# Side-chain substitutions in a minibinder against a Campylobacterales FMN-binding protein

How do you cover a surface where aliphatic side chains sit among charged groups, amides and tyrosines? A binder has to fit the nonpolar parts while compensating any polar group it takes away from water. That is the problem on this FMN-binding domain-containing protein from Campylobacterales.

Target sequence, possibly a single domain of the protein: MIKTVLSLLLIATSSFAQVLGDPVALTQRTFGSQSVEIENIILSNAQVAQLSKASMQKIESKLYRIYVAKSGAKTLGYGVLMNNKVRTKNAIGLYLISTDGKMKSIEIVAFYEPKEYLPTSTWLNVFDNKSAKDTLKLYQDIPTTTGATLSARAITDGARGALALLEIVKP

Starting design, a helical minibinder of 72 residues: SEEEIDNKKAEEIVKKYAKTREEFIALAKILSKALQPEQAEIQAAEAESFDDEKLQKEVRQMLRTLFKELRQ

In silico complex, binder last:
């Protein structure tokens, strides 16, 4: 069964190279690290429940990808990749978080809704220095953007998720 | 242990199917699509940019993740 499944997977290959941003390069540049290590995280059912509670959202995935900025043995920061639905399609954000648990920046690395819904870099800067202790909700500590409230909600949900995930797994 | 079993299965797949860099890239793309289809394009592009050591490490890690997920 496993051998047959893997054999079928190896036969059915395709190649698509549509990426708006490069998470490794973005993580390395943001923290000035010598290298970036990739951590593929699978959460237990208990950790999914913990993440859902801490981030105040339904968590549908156990699988997460964290980019760890490294210089030698020293960790300089993290890039957390989060996938959130905007309206009918997804946005994928890279949440760049320092080792003290504070947001350094956010990069939108894939956006499948129309471009007019894409948040501006100015709006993304409102997350600077936010942490898991912050509320991180539209109309409270995060302003909305005119004409792009669903995108703002998706990115804000991703920010809460990314900050909480790091506290749970702390690579 | 379960980790030991997953490691052994991952090595069996690598030894059988991934002799060249191109085969490692193809396997990484297949595994990315199976594990995280919403992010597969990002992971595929990353795999093509990795050096051989990093690529092989990533493929083995993805295989271990797959076997852990299938066991659940």
């Amino acid at each position: 069964m496993i051998k047959t499944v893997l054999s079928l997977l190896l036969i059915a290959t395709s190649s698509f190279a549509q990426v708006l941003g490069d998470p490794v390069a973005l993580t390395q540049r943001t923290f000035g690290s010598q290298s970036v290590e990739i951590e593929n995280i699978i959460l237990s059912n208990a950790q999914v429940a913990q993440l859902s509670k801490a981030s105040m959202q339904k968590i549908e995935s156990k699988l997460y990808r964290i980019y760890v900025a490294k210089s030698g043995a020293k960790t300089l920061g993290y890039g957390v990749l989060m996938n959130n639905k905007v309206r009918t399609k997804n946005a994928i954000g890279l949440y760049l978080i320092s080792t003290d648990g504070k947001m350094k920046s956010i990069e939108i690395v894939a956006f499948y809704e129309p471009k007019e819904y894409l948040p501006t870099s100015t709006w993304l800067n409102v997350f600077d220095n936010k942490s898991a202790k912050d509320t991180l909700k539209l109309y409270q500590d995060i302003p909305t953007t005119t004409g792009a409230t669903l995108s703002a909600r998706a990115i804000t949900d991703g920010a809460r998720g990314a900050l909480a995930l790091l506290e749970i797994v702390k690579p | 242990s379960e980790e030991e079993i997953d490691n052994k299965k991952a090595e069996e797949i690598v030894k059988k199917y991934a002799k060249t860099r191109e085969e490692f890239i193809a396997l990484a793309k297949i595994l990315s699509k199976a594990l995280q289809p919403e992010q597969a394009e990002i992971q595929a592009a990353e795999a093509e940019s990795f050096d051989d050591e990093k690529l092989q490490k990533e493929v083995r890690q993805m295989l271990r993740t797959l076997f852990k997920e299938l066991r659940q």

Nothing here is measured: structures and outcomes alike are computed predictions. Each variant is made from, and compared with, the best design so far, which I call the working design.

## K16L

On a quick pass, K16L seems to hurt predicted binding badly. Lys16, in binder helix 1, sits near the target's Lys3, so leucine removes a like-charge pairing. Yet the variant cannot be placed reliably on the target, which that contact does not explain. Lys16 stays.

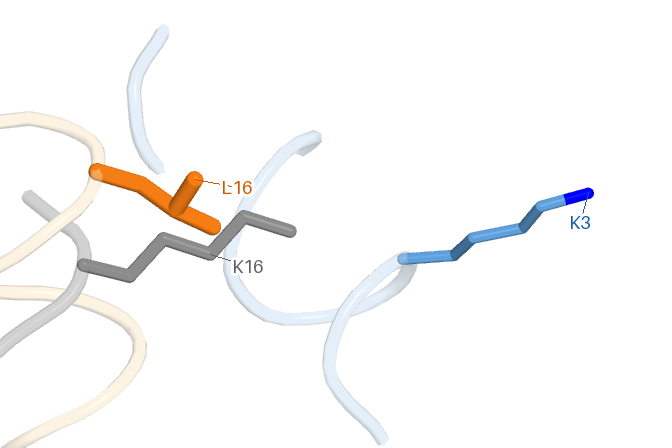
K16L beside target Lys3, with the old side chain in gray, the new one in orange and the target residue in blue. In every panel, a dashed line is a polar contact in that particular model; the discussion ignores those that don't recur across predictions.

## E69L

In this binder, E69L is predicted to boost binding greatly. Glu69 in helix 4 only grazes the target's Ile42 and Leu63, whereas leucine packs against both. The likely benefit is that leucine covers these aliphatic side chains without the cost of desolvating a carboxylate. The binder's own Ile42 also gains contact with target Val109 and Ala110, while binder Gln39 leaves target Leu81. E69L joins the working design.

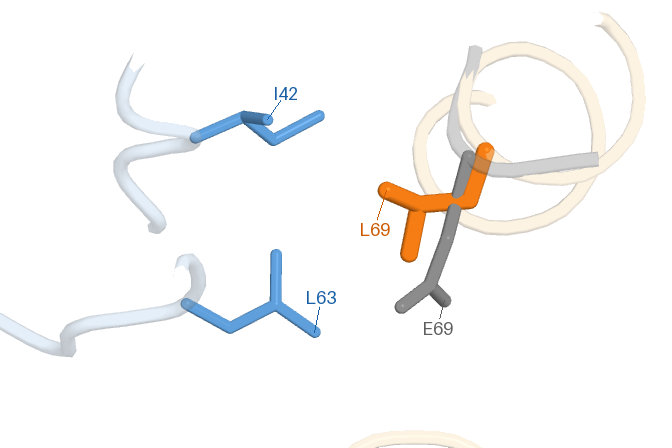
E69L with target Ile42 and Leu63.

## E58R

In this model, E58R appears to leave the binder worse at binding the target. Glu58 in helix 4 forms a salt bridge with target Arg65 and a hydrogen bond with target Asn40. Arginine still bonds to Asn40 and reaches target Ile38, but puts a positive charge beside Arg65. Trading attraction for repulsion probably outweighs the new packing, and binder Lys54 and Gln61 lose hydrogen bonds too. Glu58 is kept.

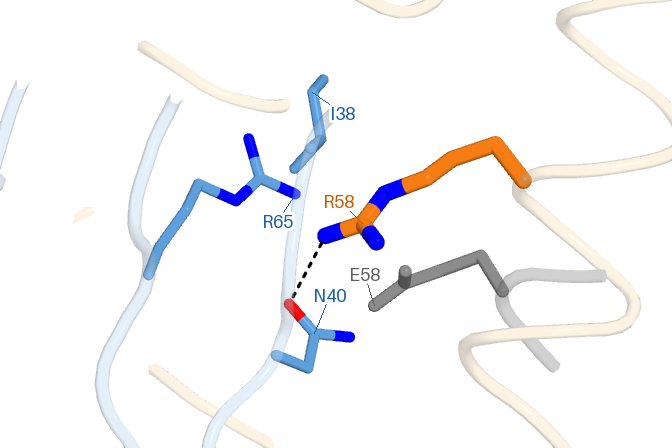
E58R with target Ile38, Asn40 and Arg65.

## L35A

Were the binder to take on L35A, the expected result would be essentially no change in binding. Leu35 in helix 2 rests against target Leu63, which alanine hardly reaches. That contact seems dispensable, perhaps because binder Gln36 and Leu69 also cover Leu63. The working design retains Leu35.

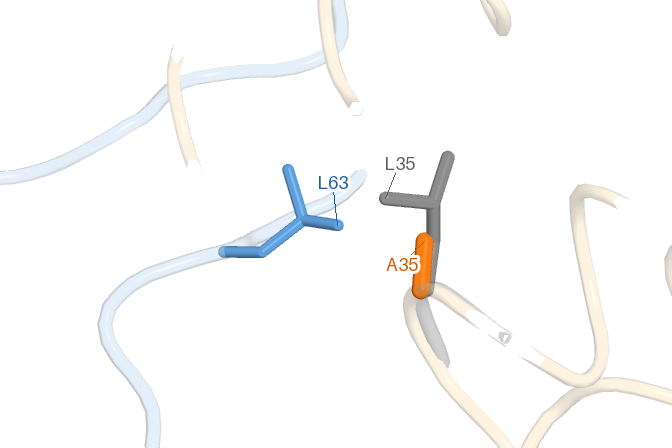
L35A near target Leu63, with the old binder superimposed on the new pose.

## I42W

At first look, I42W seems to hurt modelled binding severely. The binder's Ile42, in helix 3, sits in a hydrophobic patch formed by target Val19, Pro23, Ile92, Val109 and Ala110. Tryptophan touches all of these and adds Leu81, but nearby, binder Glu41 loses its hydrogen bond to target Tyr112 and binder Glu38 comes off target Asn83. My reading is that the indole is too bulky to fit without disturbing its neighbours. The substitution is dropped.

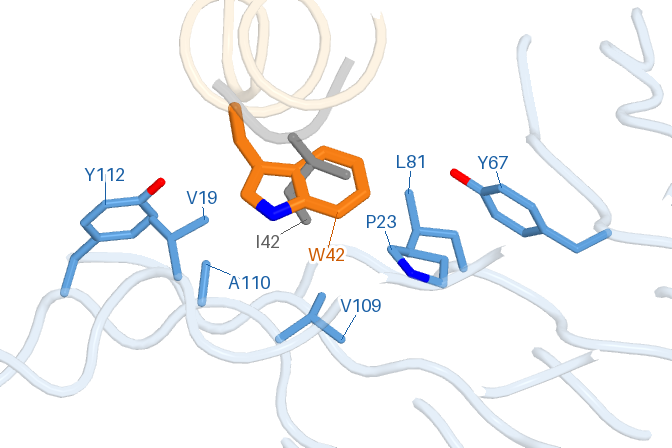
I42W among target Val19, Pro23, Tyr67, Leu81, Val109, Ala110 and Tyr112.

## F50D

In this binder, F50D sharply reduces predicted binding. Phe50, in the loop between helices 3 and 4, lies against target Ile38. Aspartate makes no lasting contact, and binder Lys54 loses its hydrogen bond to the backbone of target Val36. A short, charged side chain is a poor partner for isoleucine, and the ring may also steady this end of the interface. Phe50 remains.

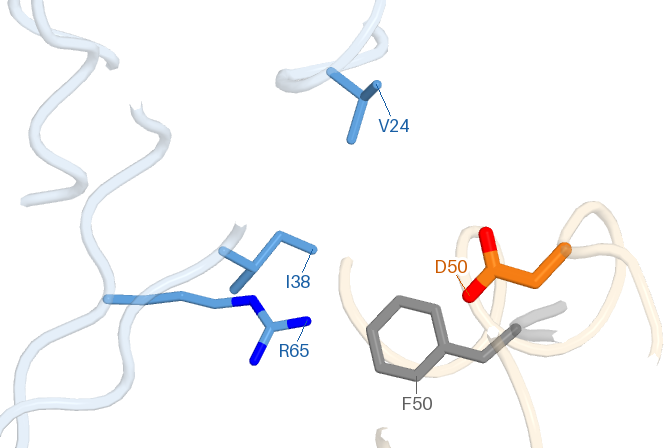
F50D with target Val24, Ile38 and Arg65.

## E41Y

As modelled, E41Y appears to leave the binder much worse at binding. Glu41 in helix 3 both packs against and hydrogen-bonds to target Tyr112. Tyrosine keeps the packing and reaches target Ala17, but gives up the hydrogen bond, and binder Gln61 and Thr65 lose contacts farther away. A carboxylate is a good acceptor for a phenolic hydroxyl, and extra surface apparently cannot replace it. Glu41 stays.

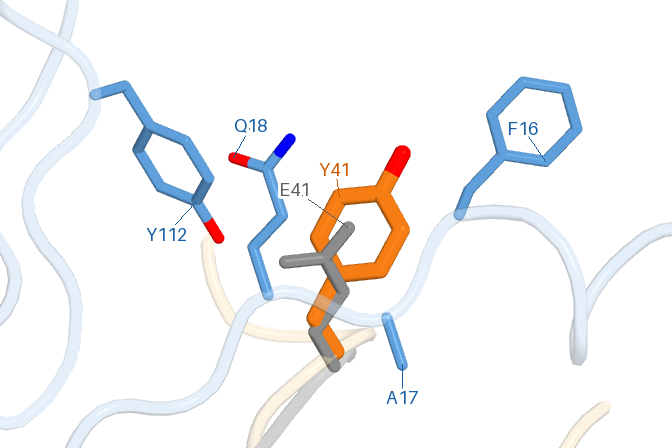
E41Y with target Phe16, Ala17, Gln18 and Tyr112, the old binder overlaid on the new pose.

## E46W

Were the binder to take on E46W, the predicted result would be a large loss of binding. Glu46 in helix 3 forms a salt bridge with target Arg65, and both hydrogen-bonds to and packs against target Tyr67. With tryptophan, no dependable binding mode emerges. Lost polar pairing and added bulk are both plausible causes, and this variant cannot separate them. It is set aside.

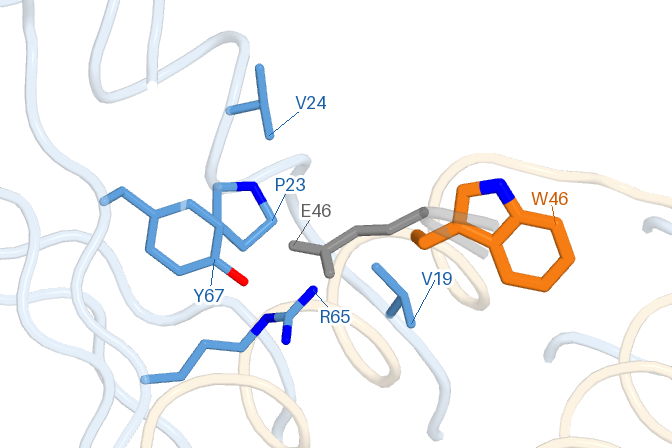
E46W overlaid on the earlier design's pose, with target Val19, Pro23, Val24, Arg65 and Tyr67.

## M62L

A quick pass on M62L suggests that it helps predicted binding. Met62 in helix 4 has no consistent contact with the target, and leucine only brushes target Asn40, while binder Glu58 loses its hydrogen bond to that residue. These contacts do not account for the gain. M62L is carried forward alongside E69L.

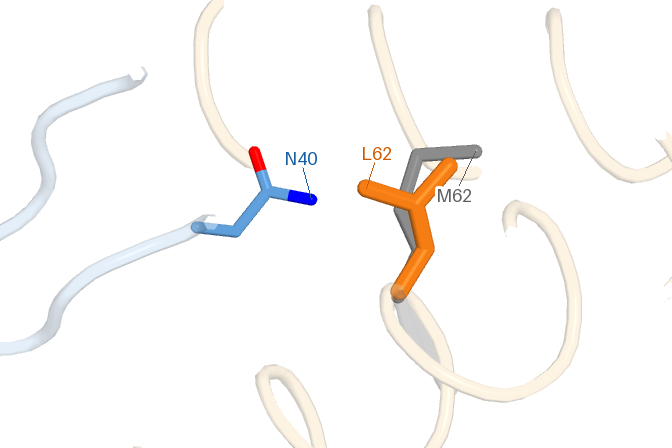
M62L beside target Asn40.

## Q36V

Here Q36V reduces computed binding. Gln36, in the loop after helix 2, packs against target Leu63 and hydrogen-bonds to its backbone. Valine preserves the packing, but its side chain has no polar group. The missing bond is the likely cost, even though binder Leu69 gains packing on Leu63. Gln36 is retained.

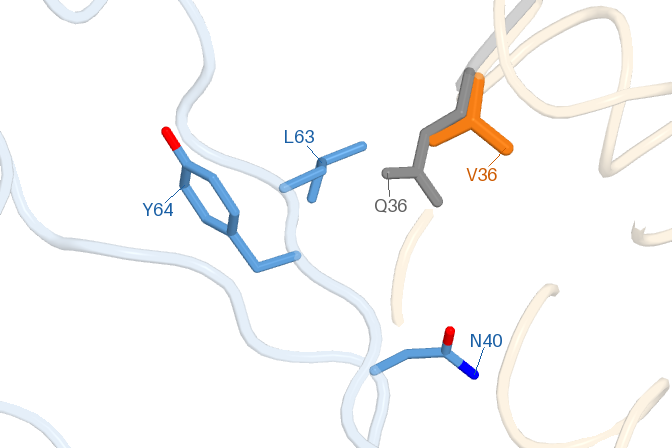
Q36V with target Asn40, Leu63 and Tyr64.

## E46L

In this model, E46L appears to leave the binder far worse at binding the target. Leucine cannot reproduce the salt bridge to target Arg65 or the hydrogen bond to target Tyr67, and again the binder's placement is uncertain. Since leucine is much closer to glutamate in size than tryptophan is, the shared problem is probably loss of the carboxylate. Glu46 stays.

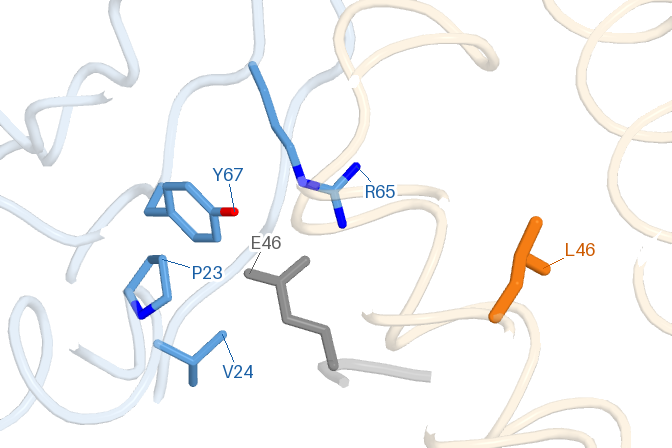
E46L overlaid on the earlier design's pose, with target Pro23, Val24, Arg65 and Tyr67.

## K68I

If the binder took on K68I, the expected result would be weaker binding. Lys68 in helix 4 lies against the target's Ile42, as does its replacement. However, binder Leu69 shifts from that residue to target Leu63, and binder Gln61 loses its hydrogen bonds to the backbone of target Ile38 and Asn40. The substitution may alter how the helix sits. It is not adopted.

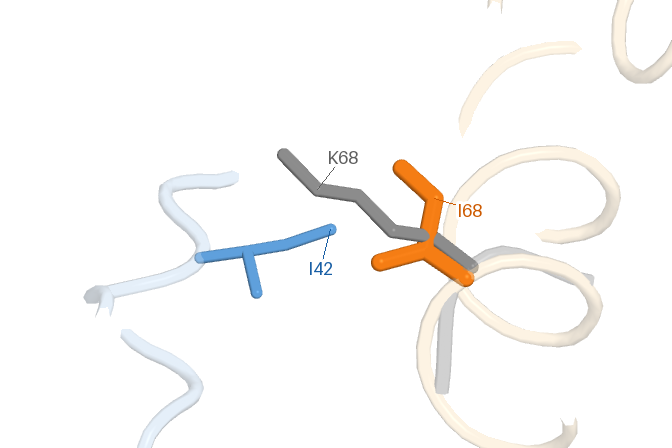
K68I beside target Ile42, with the old binder superimposed on the new pose.

## L62R

On a quick pass, L62R seems about binding-neutral in the prediction. Arginine packs against target Asn40 but brings its charge near target Arg65. Elsewhere, binder Gln39 gains a hydrogen bond to target Asn83, while binder Gln61 loses its bonds to the target backbone. The changes may roughly cancel. Because arginine does about as well as leucine, hydrophobicity alone is unlikely to explain leucine's advantage over methionine. Leu62 remains.

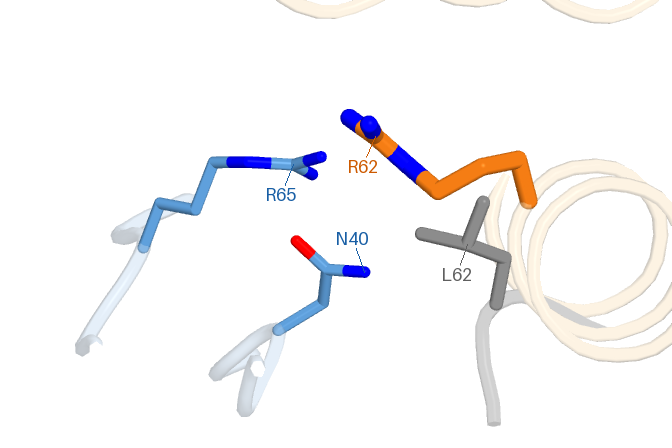
L62R with target Asn40 and Arg65.

## K68M

In this binder, K68M is predicted to reduce binding. Methionine keeps the contact with the target's Ile42, but packing is lost between binder Gln61 and target Asn40, and between the binder's Ile42 and target Ala110. Branched and unbranched nonpolar replacements both fall short, so lysine's charged tip may matter, although no salt bridge to the target is seen. Lys68 is kept.

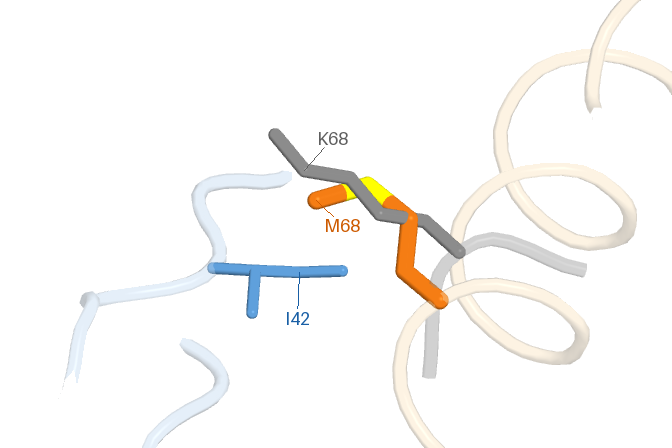
K68M beside target Ile42.

## I42V

In this model, I42V appears to leave the binder better at binding the target. Valine, one methylene smaller, keeps target Pro23 and Val109 but gives up Val19, Ile92 and Ala110. In return, binder Gln39 settles against target Leu81 and Ile92, and binder Glu46 against target Pro23. Together with the tryptophan result, this suggests that a compact side chain lets helix 3 seat more snugly. I42V enters the working design.

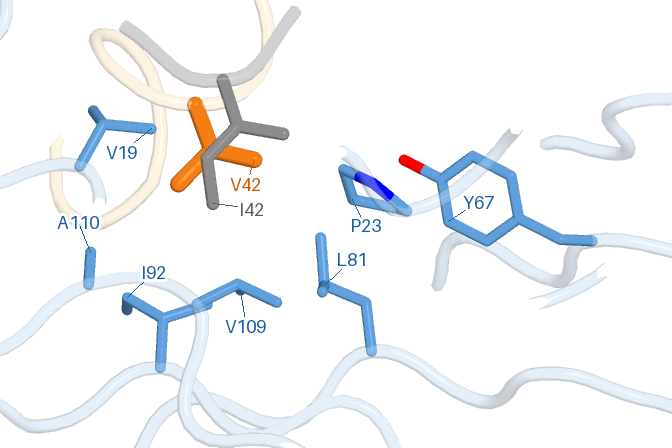
I42V among target Val19, Pro23, Tyr67, Leu81, Ile92, Val109 and Ala110.

## K29N

Were the binder to take on K29N, the computed result would be a major loss of binding. Lys29 in helix 2 has no stable target contact, yet the asparagine variant has no well-defined position on the target. Asparagine's lower helix propensity could be responsible, but the contacts offer no explanation. Lys29 stays.

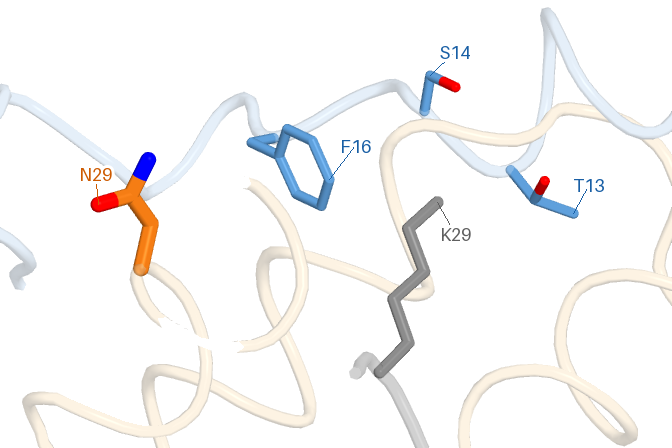
K29N overlaid on the earlier design's pose, with target Thr13, Ser14 and Phe16.

## What this target wants from a binder

The best design overall carries E69L, M62L and I42V. It is predicted to bind far better than the start, and its interface is modelled with confidence.

Final sequence: SEEEIDNKKAEEIVKKYAKTREEFIALAKILSKALQPEQAEVQAAEAESFDDEKLQKEVRQLLRTLFKLLRQ

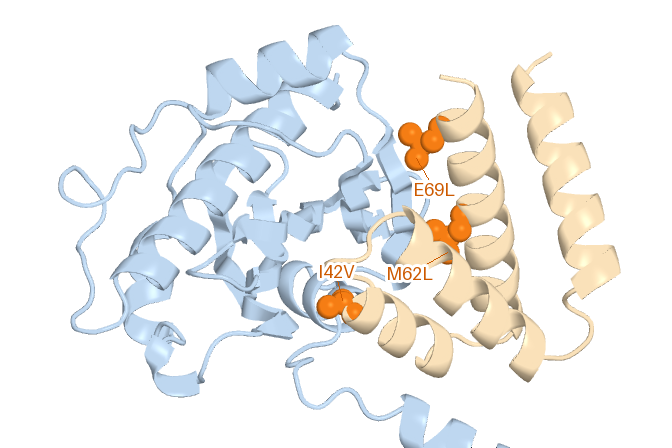
The final complex, with the target in pale blue, the binder in pale orange and the I42V, M62L and E69L side chains as orange spheres.

The predictions favor nonpolar side chains sized to their sites: a compact Val42 against target Pro23 and Val109, an aromatic Phe50 against target Val24 and Ile38, and an aliphatic Leu69 against the target's Ile42.

Around these, they favor specific polar partners. The binder's Glu46 and Glu58 pair with target Arg65, while its Glu46 and Glu41 hydrogen-bond to target Tyr67 and Tyr112, respectively. Binder Gln36 bonds to the backbone of target Leu63. Binder Gln61 does likewise at target Ile38 and Asn40, though no variant tests it directly.

For less evident reasons, the predictions also favor keeping binder Lys16, Lys29 and Lys68. Position 35 tolerates alanine, and position 62 does about equally well with leucine or arginine. What they disfavor in the binder is a bulky ring at 42, a positive charge at 58, an acid at 50 or 69, and trading the polar bonds at 36, 41 or 46 for more hydrophobic surface.